A glutamate on a loop near the start of the target chain marks one end of this binding site, which runs across neighbouring helices and loops. The target is a ferritin/DPS domain-containing protein from Actinomycetota, and its partner is a 64-residue minibinder with three helices. All structures and binding effects here are computed, and none is measured.

Target: MASTTLHEPDTARLTAASTIQAILPGLVALTLDAKQAHWNVTGPGFVQLHGLTDEFAADVRTWTDRLAERAVALGTPVDARPGTVAAATGRSLPMGWLTDRGAAVELAERIDPVAELIHTSLAELESSDAVAHDAAIETLEGLEKYRWMLLAHTR

Starting binder: MADDKYFGKEFLKPYAEYLKQVADNTPGLSEEHKAKLRKVHEKYKDGKGTLKEAVRDAARALRS

This is the structural model for those sequences.
């Protein structure tokens, strides 16, 4: 008989799902920060940043949904309730108007901790669930691409 | 401090609570794995440590 009983869930699936859960609140917070910048950006680069931040928010939402749905498909519910996301209140964008350069810098800086967490999670996902691993790589690639595009506005 | 530079500390307590929920509510999970996840919850429930450490500890708990 294999190492698991017929009634115990596959612990690799639980590992993948719980690893995904660690990533989700930061992605939701990042989506909210992207929209905050989208609404409050000003300056000569307004049109460019207004559009870029909106596209970023939409893409993060898509990646977040893919990751969350994978965790659920692996058999474990996810937690992205407002209270869970609000626990990171110290990382929110500054309140008020943002210059185009300021919006770009503030958002790019907030991408970094999320991208790092995903990066350090890749080994656990690779060994536990290939689909979750692929979804995390897609998310990481996209975060790094937007980071590069945002920082291009600061030169 | 590393915790202040990275937002991992802020999400650590909710993550620890999440692990307790998994331990308590996953149908068919062995008593051994429930106990190991509860130990990870106890270790991080007060916000001491990092999110990266909690993720690794949870994976280790489930791997055994």
């Amino acid at each position: 008989m294999a190492s698991t009983t017929l009634h115990e869930p596959d612990t690799a699936r639980l590992t993948a799902a719980s690893t995904i859960q660690a990533i989700l609140p930061g992605l939701v917070a990042l989506t909210l920060d992207a929209k905050q910048a989208h609404w409050n950006v000003t300056g000569p680069g307004f049109v460019q940043l207004h559009g870029l931040t909106d596209e970023f928010a939409a893409d993060v939402r898509t990646w977040t949904d893919r990751l969350a749905e994978r965790a659920v498909a692996l058999g474990t519910p996810v937690d992205a309730r407002p209270g869970t996301v609000a626990a990171a209140t110290g990382r929110s964008l500054p309140m008020g108007w943002l210059t185009d350069r300021g919006a770009a810098v503030e958002l790019a800086e907030r991408i970094d901790p999320v991208a790092e967490l995903i990066h350090t999670s890749l080994a656990e996902l690779e060994s536990s669930d290939a689909v979750a691993h692929d979804a995390a790589i897609e998310t990481l690639e996209g975060l790094e691409k937007y980071r590069w595009m945002l920082l291009a506005h600061t030169r | 401090m590393a915790d202040d530079k990275y937002f991992g500390k802020e999400f650590l307590k909710p993550y620890a609570e999440y692990l307790k929920q998994v331990a308590d509510n996953t149908p068919g999970l062995s008593e051994e794995h429930k106990a190991k996840l509860r130990k990870v919850h106890e270790k991080y429930k007060d916000g001491k440590g990092t999110l990266k450490e909690a993720v690794r500890d949870a994976a280790r708990a489930l791997r055994s």

Each variant is compared with the template, the best design so far, beginning with the starting binder.

How is binding affected by Q to L at position 21 and S to T at position 30?

Prediction: Negatively. Binder S30 hydrogen-bonds to that glutamate, target E8, through both backbone and side chain. Threonine loses these bonds, and binder H33 also lets go of E8. Position 21 makes no lasting contact either way, so threonine's extra methyl is the likelier problem.

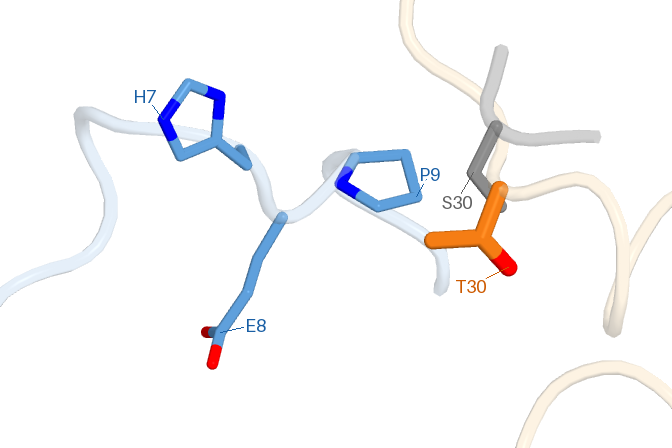
S to T at position 30 beside target H7, E8 and P9, with the old side chain gray, the new one orange and target residues blue. Dashes in these pictures mark polar contacts in a single prediction; only those that persist from model to model count as bonds in the text.

How does the variant with Y to N at position 6 and Q to W at position 21 bind?

Prediction: More tightly than the template, which it replaces. Position 6 gives up its contact with target P113, while binder W21 reaches target P77. Aromatic rings sit well against proline, and this gain may outweigh the loss.

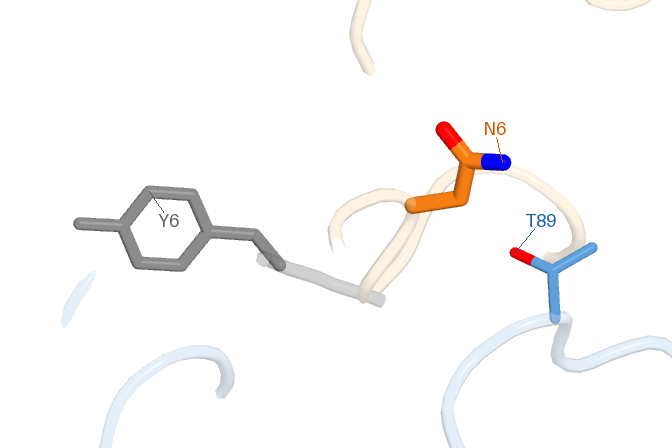
Y to N at position 6 near target T89, with the old binder laid onto the new pose.

Keep, cut or indifferent: F to L at position 7, L to F at position 19 and L to G at position 29?

Prediction: Cut; binding worsens greatly. In the template, binder F7 rests on target P113, binder L19 grazes target S18, and binder L29 lies against target E8. The variant cannot be placed reliably, so contacts cannot single out a cause.

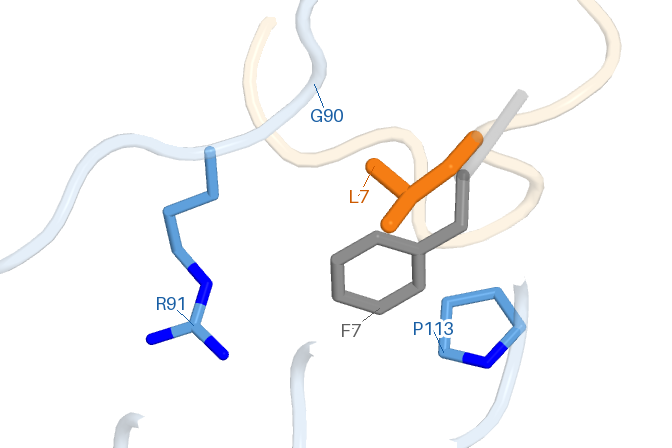
F to L at position 7, with target G90, R91 and P113.

What happens to binding with P to D at position 14, Y to W at position 18 and N to E at position 25?

Prediction: It weakens. Binder P14 sits against target T84 and A87, which aspartate only brushes. Binder W18 preserves tyrosine's contacts and adds target T76, while position 25 stays unengaged. Binder E10 leaves target A88 and binder F11 changes partners, so the cost may lie in shifted packing along the first helix.

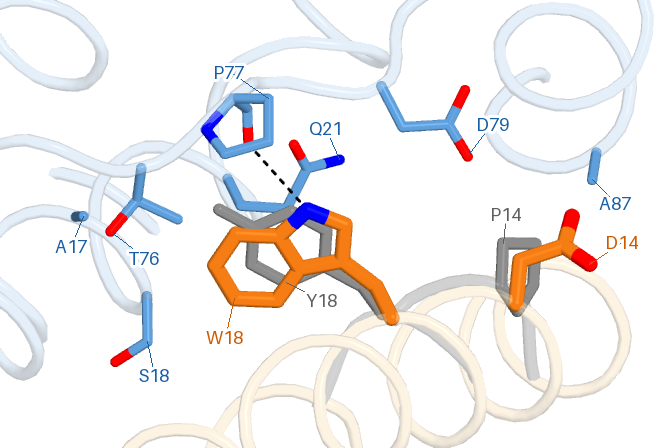
Y to W at position 18 and P to D at position 14, with target S18, Q21, T76, P77 and A87.

How does the variant with D to R at position 4 and N to P at position 6 compare with the template?

Prediction: It binds about as well, and the template stays. Binder R4 just reaches target D112, position 6 remains unengaged, and binder P14 loses target A87. The opposite charges form no salt bridge, which may be why arginine brings no evident benefit.

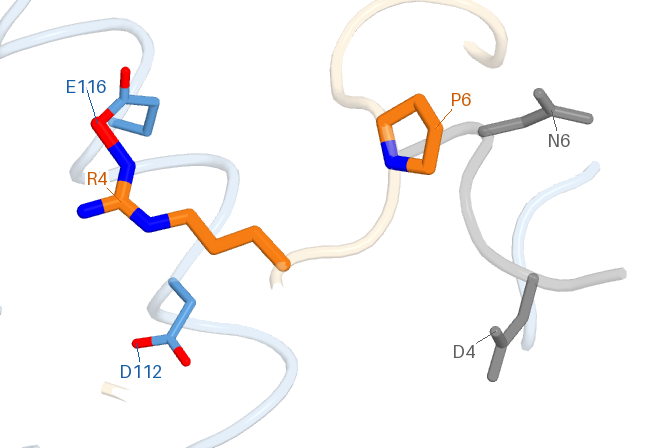
D to R at position 4 and N to P at position 6 near target D112 and E116, with the old binder laid onto the new pose.

What is the call on G to Y at position 28 and L to R at position 29?

Prediction: Cut; binding is far weaker. The template's loop skims target H7, E8 and P9, and the variant has no dependable placement. Losing glycine's flexibility while adding bulk and charge may distort this turn.

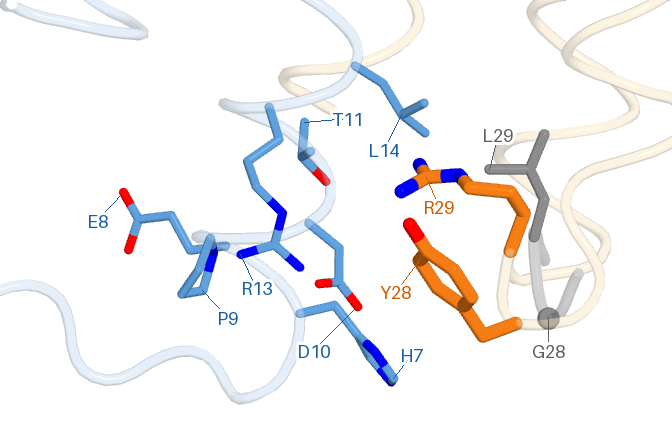
L to R at position 29 and G to Y at position 28, with target H7, E8, P9 and L14.

How is binding affected by F to S at position 11 and L to S at position 62?

Prediction: Very negatively. Binder F11 covers target P25, G26, V85 and A88, of which serine retains only A88. Binder L62 nestles against target T11, L14 and T15, whereas serine hardly reaches them and loses the backbone hydrogen bond to T11. Both patches probably need more nonpolar surface than serine offers.

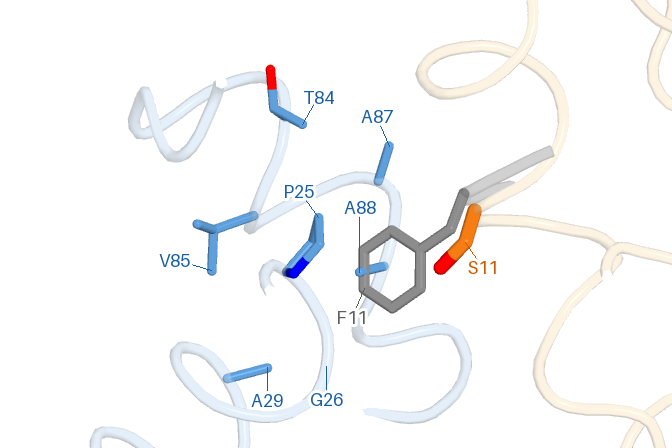
F to S at position 11, with target P25, G26, V85 and A88.

How does the variant with H to D at position 33 and A to K at position 59 bind?

Prediction: Far more weakly than the template, with no trustworthy pose. Binder H33 normally hydrogen-bonds to target E8, which aspartate could repel. Binder A59 lies against target E124, where lysine looks complementary, but any attraction fails to rescue the pair.

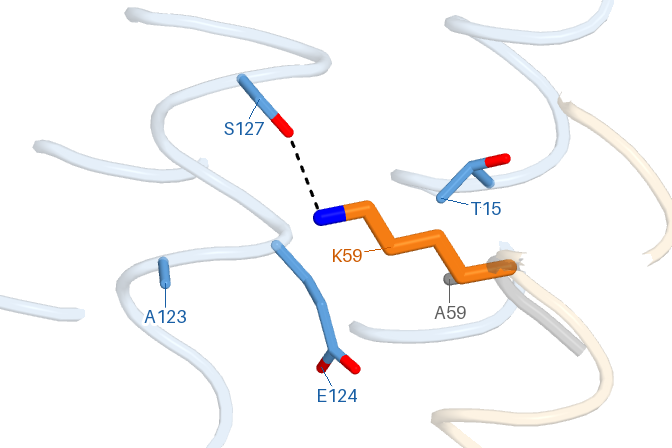
A to K at position 59, with target T15, A123, E124 and S127.

Keep, cut or indifferent: P to L at position 27 and G to Q at position 28?

Prediction: Cut; binding worsens sharply. Position 27 loses a faint touch on target P9, and binder Q28 skims the target as glycine does. Elsewhere, binder S30 loses its backbone bond to target E8, and binder L62 its packing against target T11. The proline and glycine may matter mainly by shaping the loop.

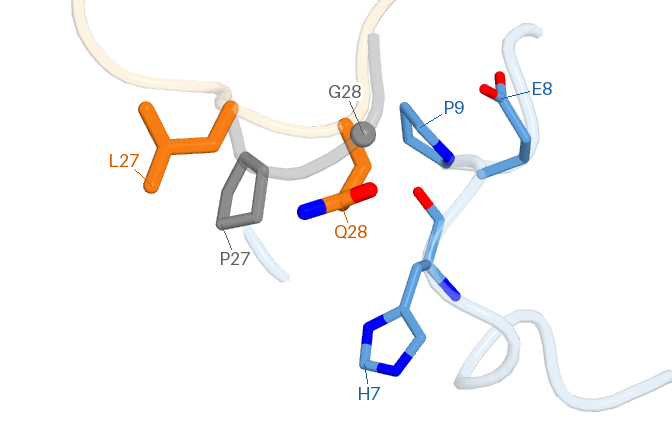
G to Q at position 28 and P to L at position 27, with target H7, E8 and P9.

What happens to binding with Y to N at position 15, L to F at position 29 and L to P at position 62?

Prediction: It falls steeply, and the complex cannot be modelled with confidence. Binder Y15 spans target S18, Q21 and A22, probably too much surface for asparagine. Proline may disturb the end of the binder's third helix, and phenylalanine may crowd target E8, but these effects cannot be separated.

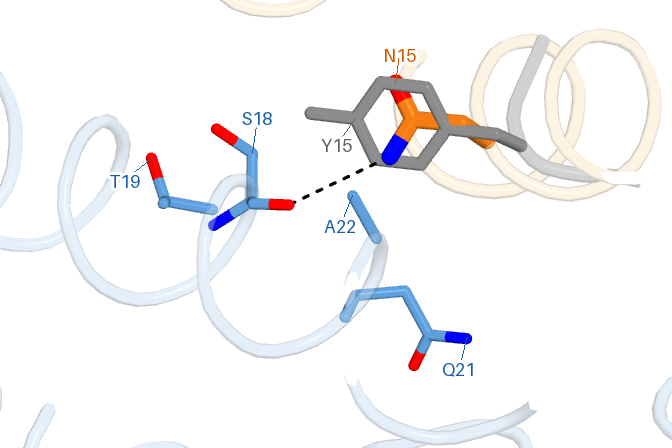
Y to N at position 15, with target S18, T19, Q21 and A22.

How does the variant with Y to F at position 15 and H to D at position 33 compare with the template?

Prediction: It binds much more weakly. Without its hydroxyl, binder residue 15 loses the bond to the backbone of target S18, and its ring retains only target A22. Binder positions 30 and 33 both lose their bonds to target E8, consistent with repulsion from the new aspartate.

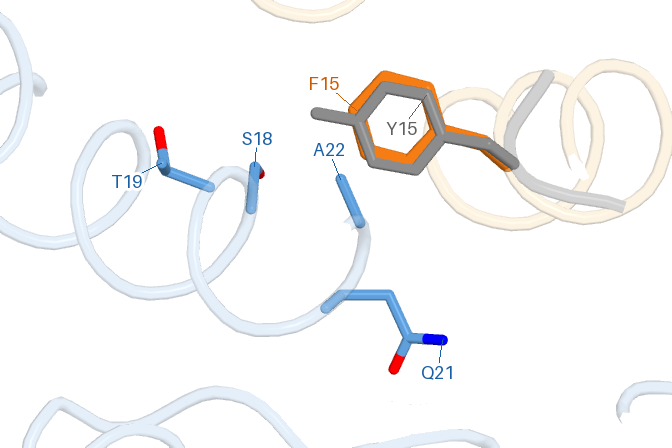
Y to F at position 15, with target S18, T19, Q21 and A22.

What is the call on L to D at position 62 and R to K at position 63?

Prediction: Cut; binding is far weaker, and no reliable pose emerges. Lysine preserves the charge that binder R63 uses in its salt bridge to target E124. The harsher mutation is probably aspartate, which puts a charge where leucine meets the nonpolar target L14.

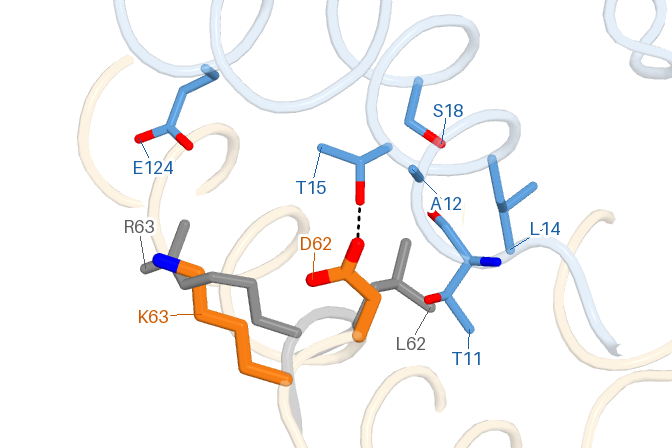
L to D at position 62 and R to K at position 63, with target T11, L14, T15 and E124.

How is binding affected by D to E at position 3 and P to A at position 14?

Prediction: Positively, and this becomes the template. Neither new residue holds a contact, so proline's packing against target T84 and A87 is gone. Binder F11 trades target G26 and V85 for A22 and A87. The contacts do not clearly explain the gain, though alanine may let the first helix settle better.

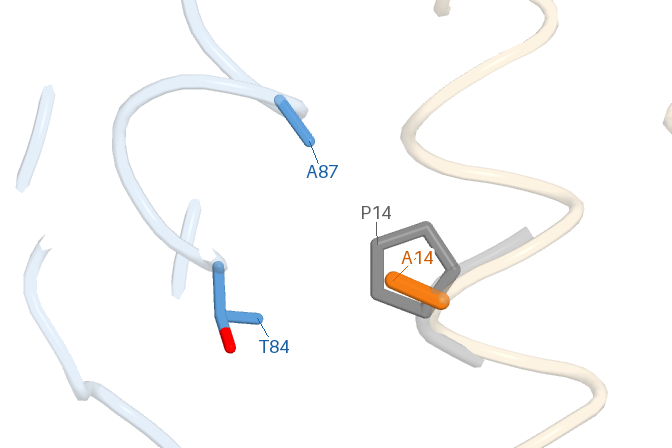
P to A at position 14, with target T84 and A87.

How does the variant with F to I at position 7, L to V at position 19 and L to R at position 62 bind?

Prediction: Far more weakly than the template, and its placement is uncertain. Binder F7 now lies against target P113, V114 and L117, which isoleucine may not span, while binder L19 only grazes target S18. Arginine at position 62 again brings charge toward target L14, a likely mismatch.

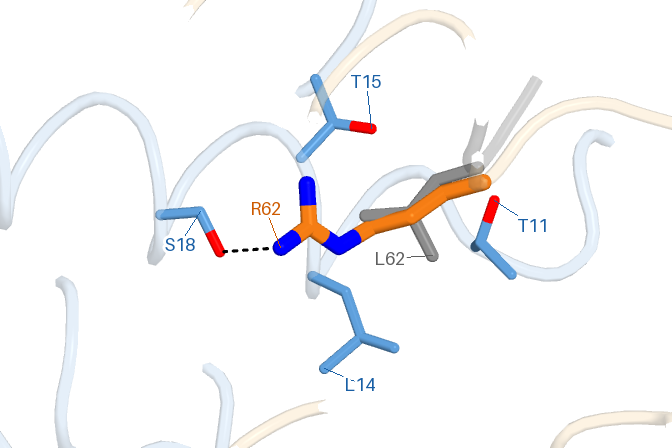
L to R at position 62, with target T11, L14, T15 and S18.

Keep, cut or indifferent: A to M at position 14, L to H at position 29 and K to R at position 52?

Prediction: Cut; binding worsens greatly. Binder M14 gains target G83 and T84, binder H29 leans on target L14, and binder R52 forms a salt bridge with target E116. Yet binder S30 and H33 lose their hydrogen bonds to target E8, which seems to outweigh those gains.

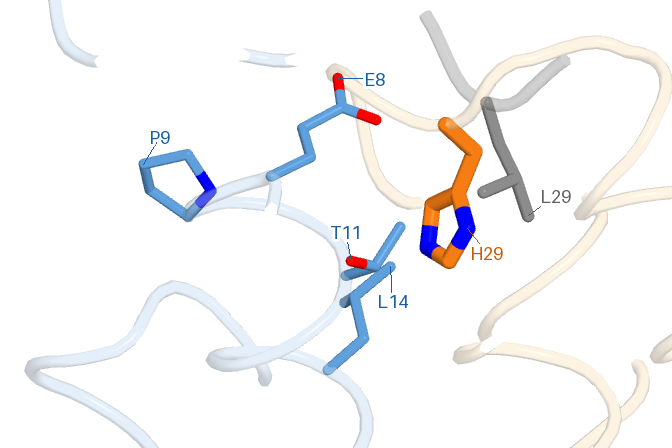
L to H at position 29, with target E8, P9, T11 and L14.

What happens to binding with F to L at position 7 and A to I at position 59?

Prediction: It drops sharply. Binder L7 loses the ring's hold on target P113, V114 and L117, and binder F11 and L51 slip off target A22. Binder I59 adds target T15, apparently too little to compensate. Losing the ring is a plausible cause, though it is not tested alone.

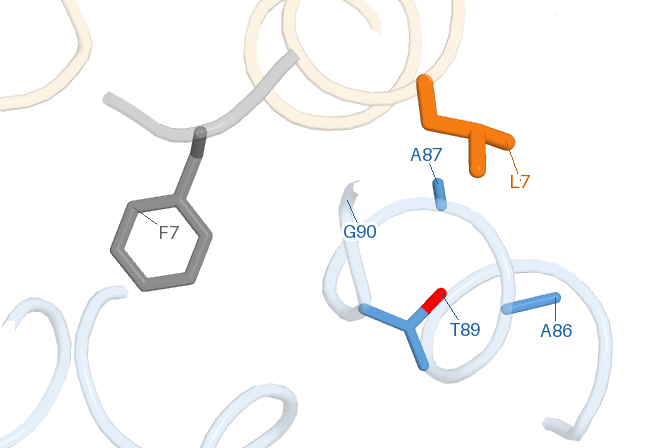
F to L at position 7 near target A86, A87, T89 and G90, with the old binder laid onto the new pose.

How does the variant with E to V at position 3, N to Y at position 6 and R to E at position 60 compare with the template?

Prediction: It binds far more tightly and becomes the template. Previously idle, binder position 3 now presses valine against target P113, E116 and L117. The restored binder Y6 regains target P113 and adds hydrogen bonds to target T89 and, backbone to backbone, G90. Position 60 stays unengaged, so anchoring the binder's opening loop probably explains the gain, though no single mutation can be credited.

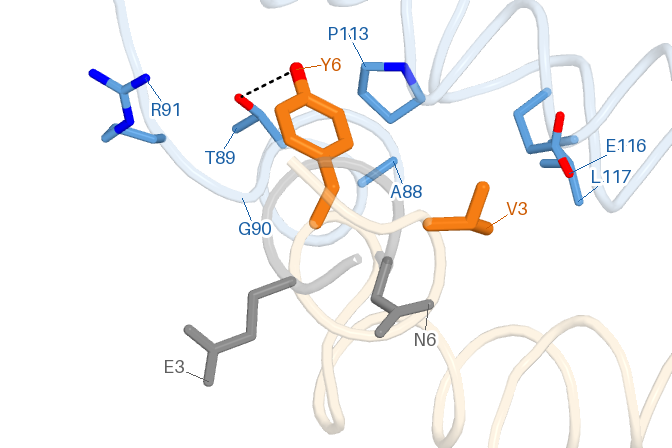
N to Y at position 6 and E to V at position 3, with target T89, G90, P113, E116 and L117.

What is the call on Y to R at position 6 and Y to F at position 15?

Prediction: Cut; binding worsens. Binder R6 hydrogen-bonds to the backbone of target A88, T89 and R110, but loses target G90 and sits near the like charge of R110. Binder F15 keeps its packing without the bond to target S18. Either change could contribute.

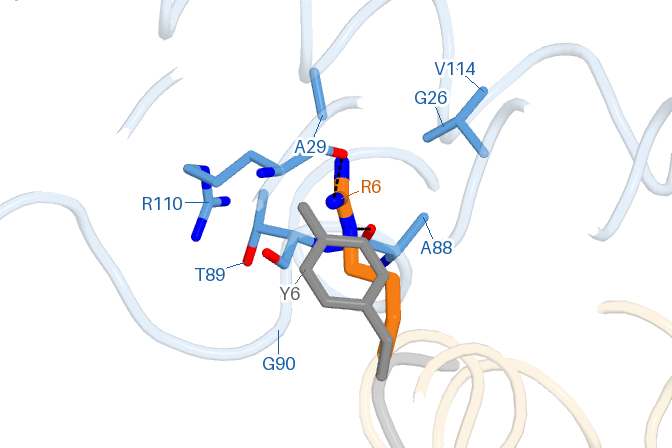
Y to R at position 6, with target A88, T89, G90 and R110.

How is binding affected by Y to P at position 6 and Y to F at position 15?

Prediction: Very negatively. Binder P6 retains only target P113, and binder V3 loses target P113 and E116. Binder F15 behaves as in the previous variant, so the larger drop points to proline, whose rigid backbone and lack of a hydrogen-bond donor probably unseat the anchored loop.

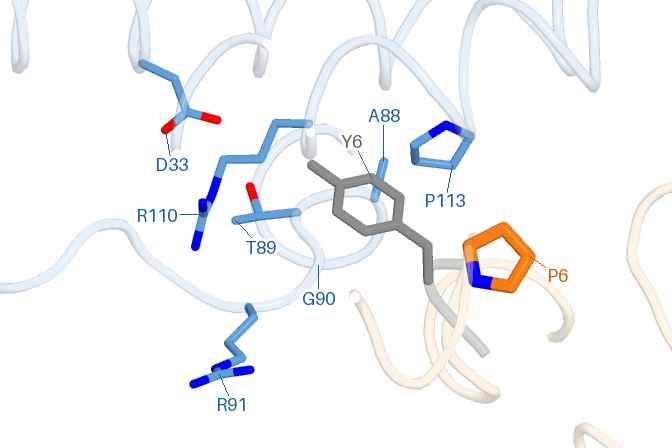
Y to P at position 6, with target T89, G90, R110 and P113.

Which design comes out best overall?

It carries D to V at position 3, P to A at position 14, Q to W at position 21 and R to E at position 60, with the original tyrosine back at position 6. It is predicted to bind far better than the starting binder, with a confidently modelled interface.

Final binder: MAVDKYFGKEFLKAYAEYLKWVADNTPGLSEEHKAKLRKVHEKYKDGKGTLKEAVRDAAEALRS

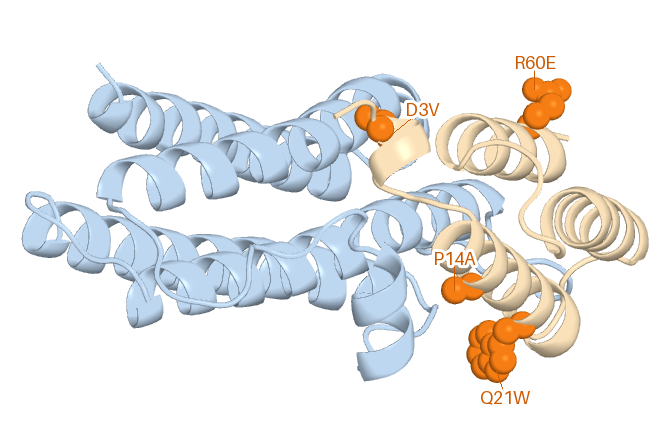
The final complex, with the target pale blue, the binder pale orange and side chains that differ from the start as orange spheres.

What does this target want from a binder?

The predictions favor a binder held at both ends of the site. At one end, target E8 takes hydrogen bonds from binder S30 and H33, probably positioned by the binder's P27, G28 and L29. Nearby, leucine at binder position 62 covers target T11, L14 and T15. At the other end, nonpolar binder V3 and aromatic F7 meet target P113 and L117, while binder Y6 bonds to target T89 and G90.

Between them, the favored design lays aromatic rings at binder positions 11, 15, 18 and 21 along the target, with a hydroxyl at 15 for the backbone of target S18 and a small alanine at 14. Positive side chains at binder positions 52 and 63 pair with target E116 and E124.

The predictions disfavor aspartate at binder position 33, remodelling of positions 27 to 30, loss of the rings at 7 and 11, polar residues or proline at 62, and arginine or proline at 6 once that loop is anchored. Most of these lessons are inferred from combined mutations, but they suggest that new contacts help most when the existing anchors survive.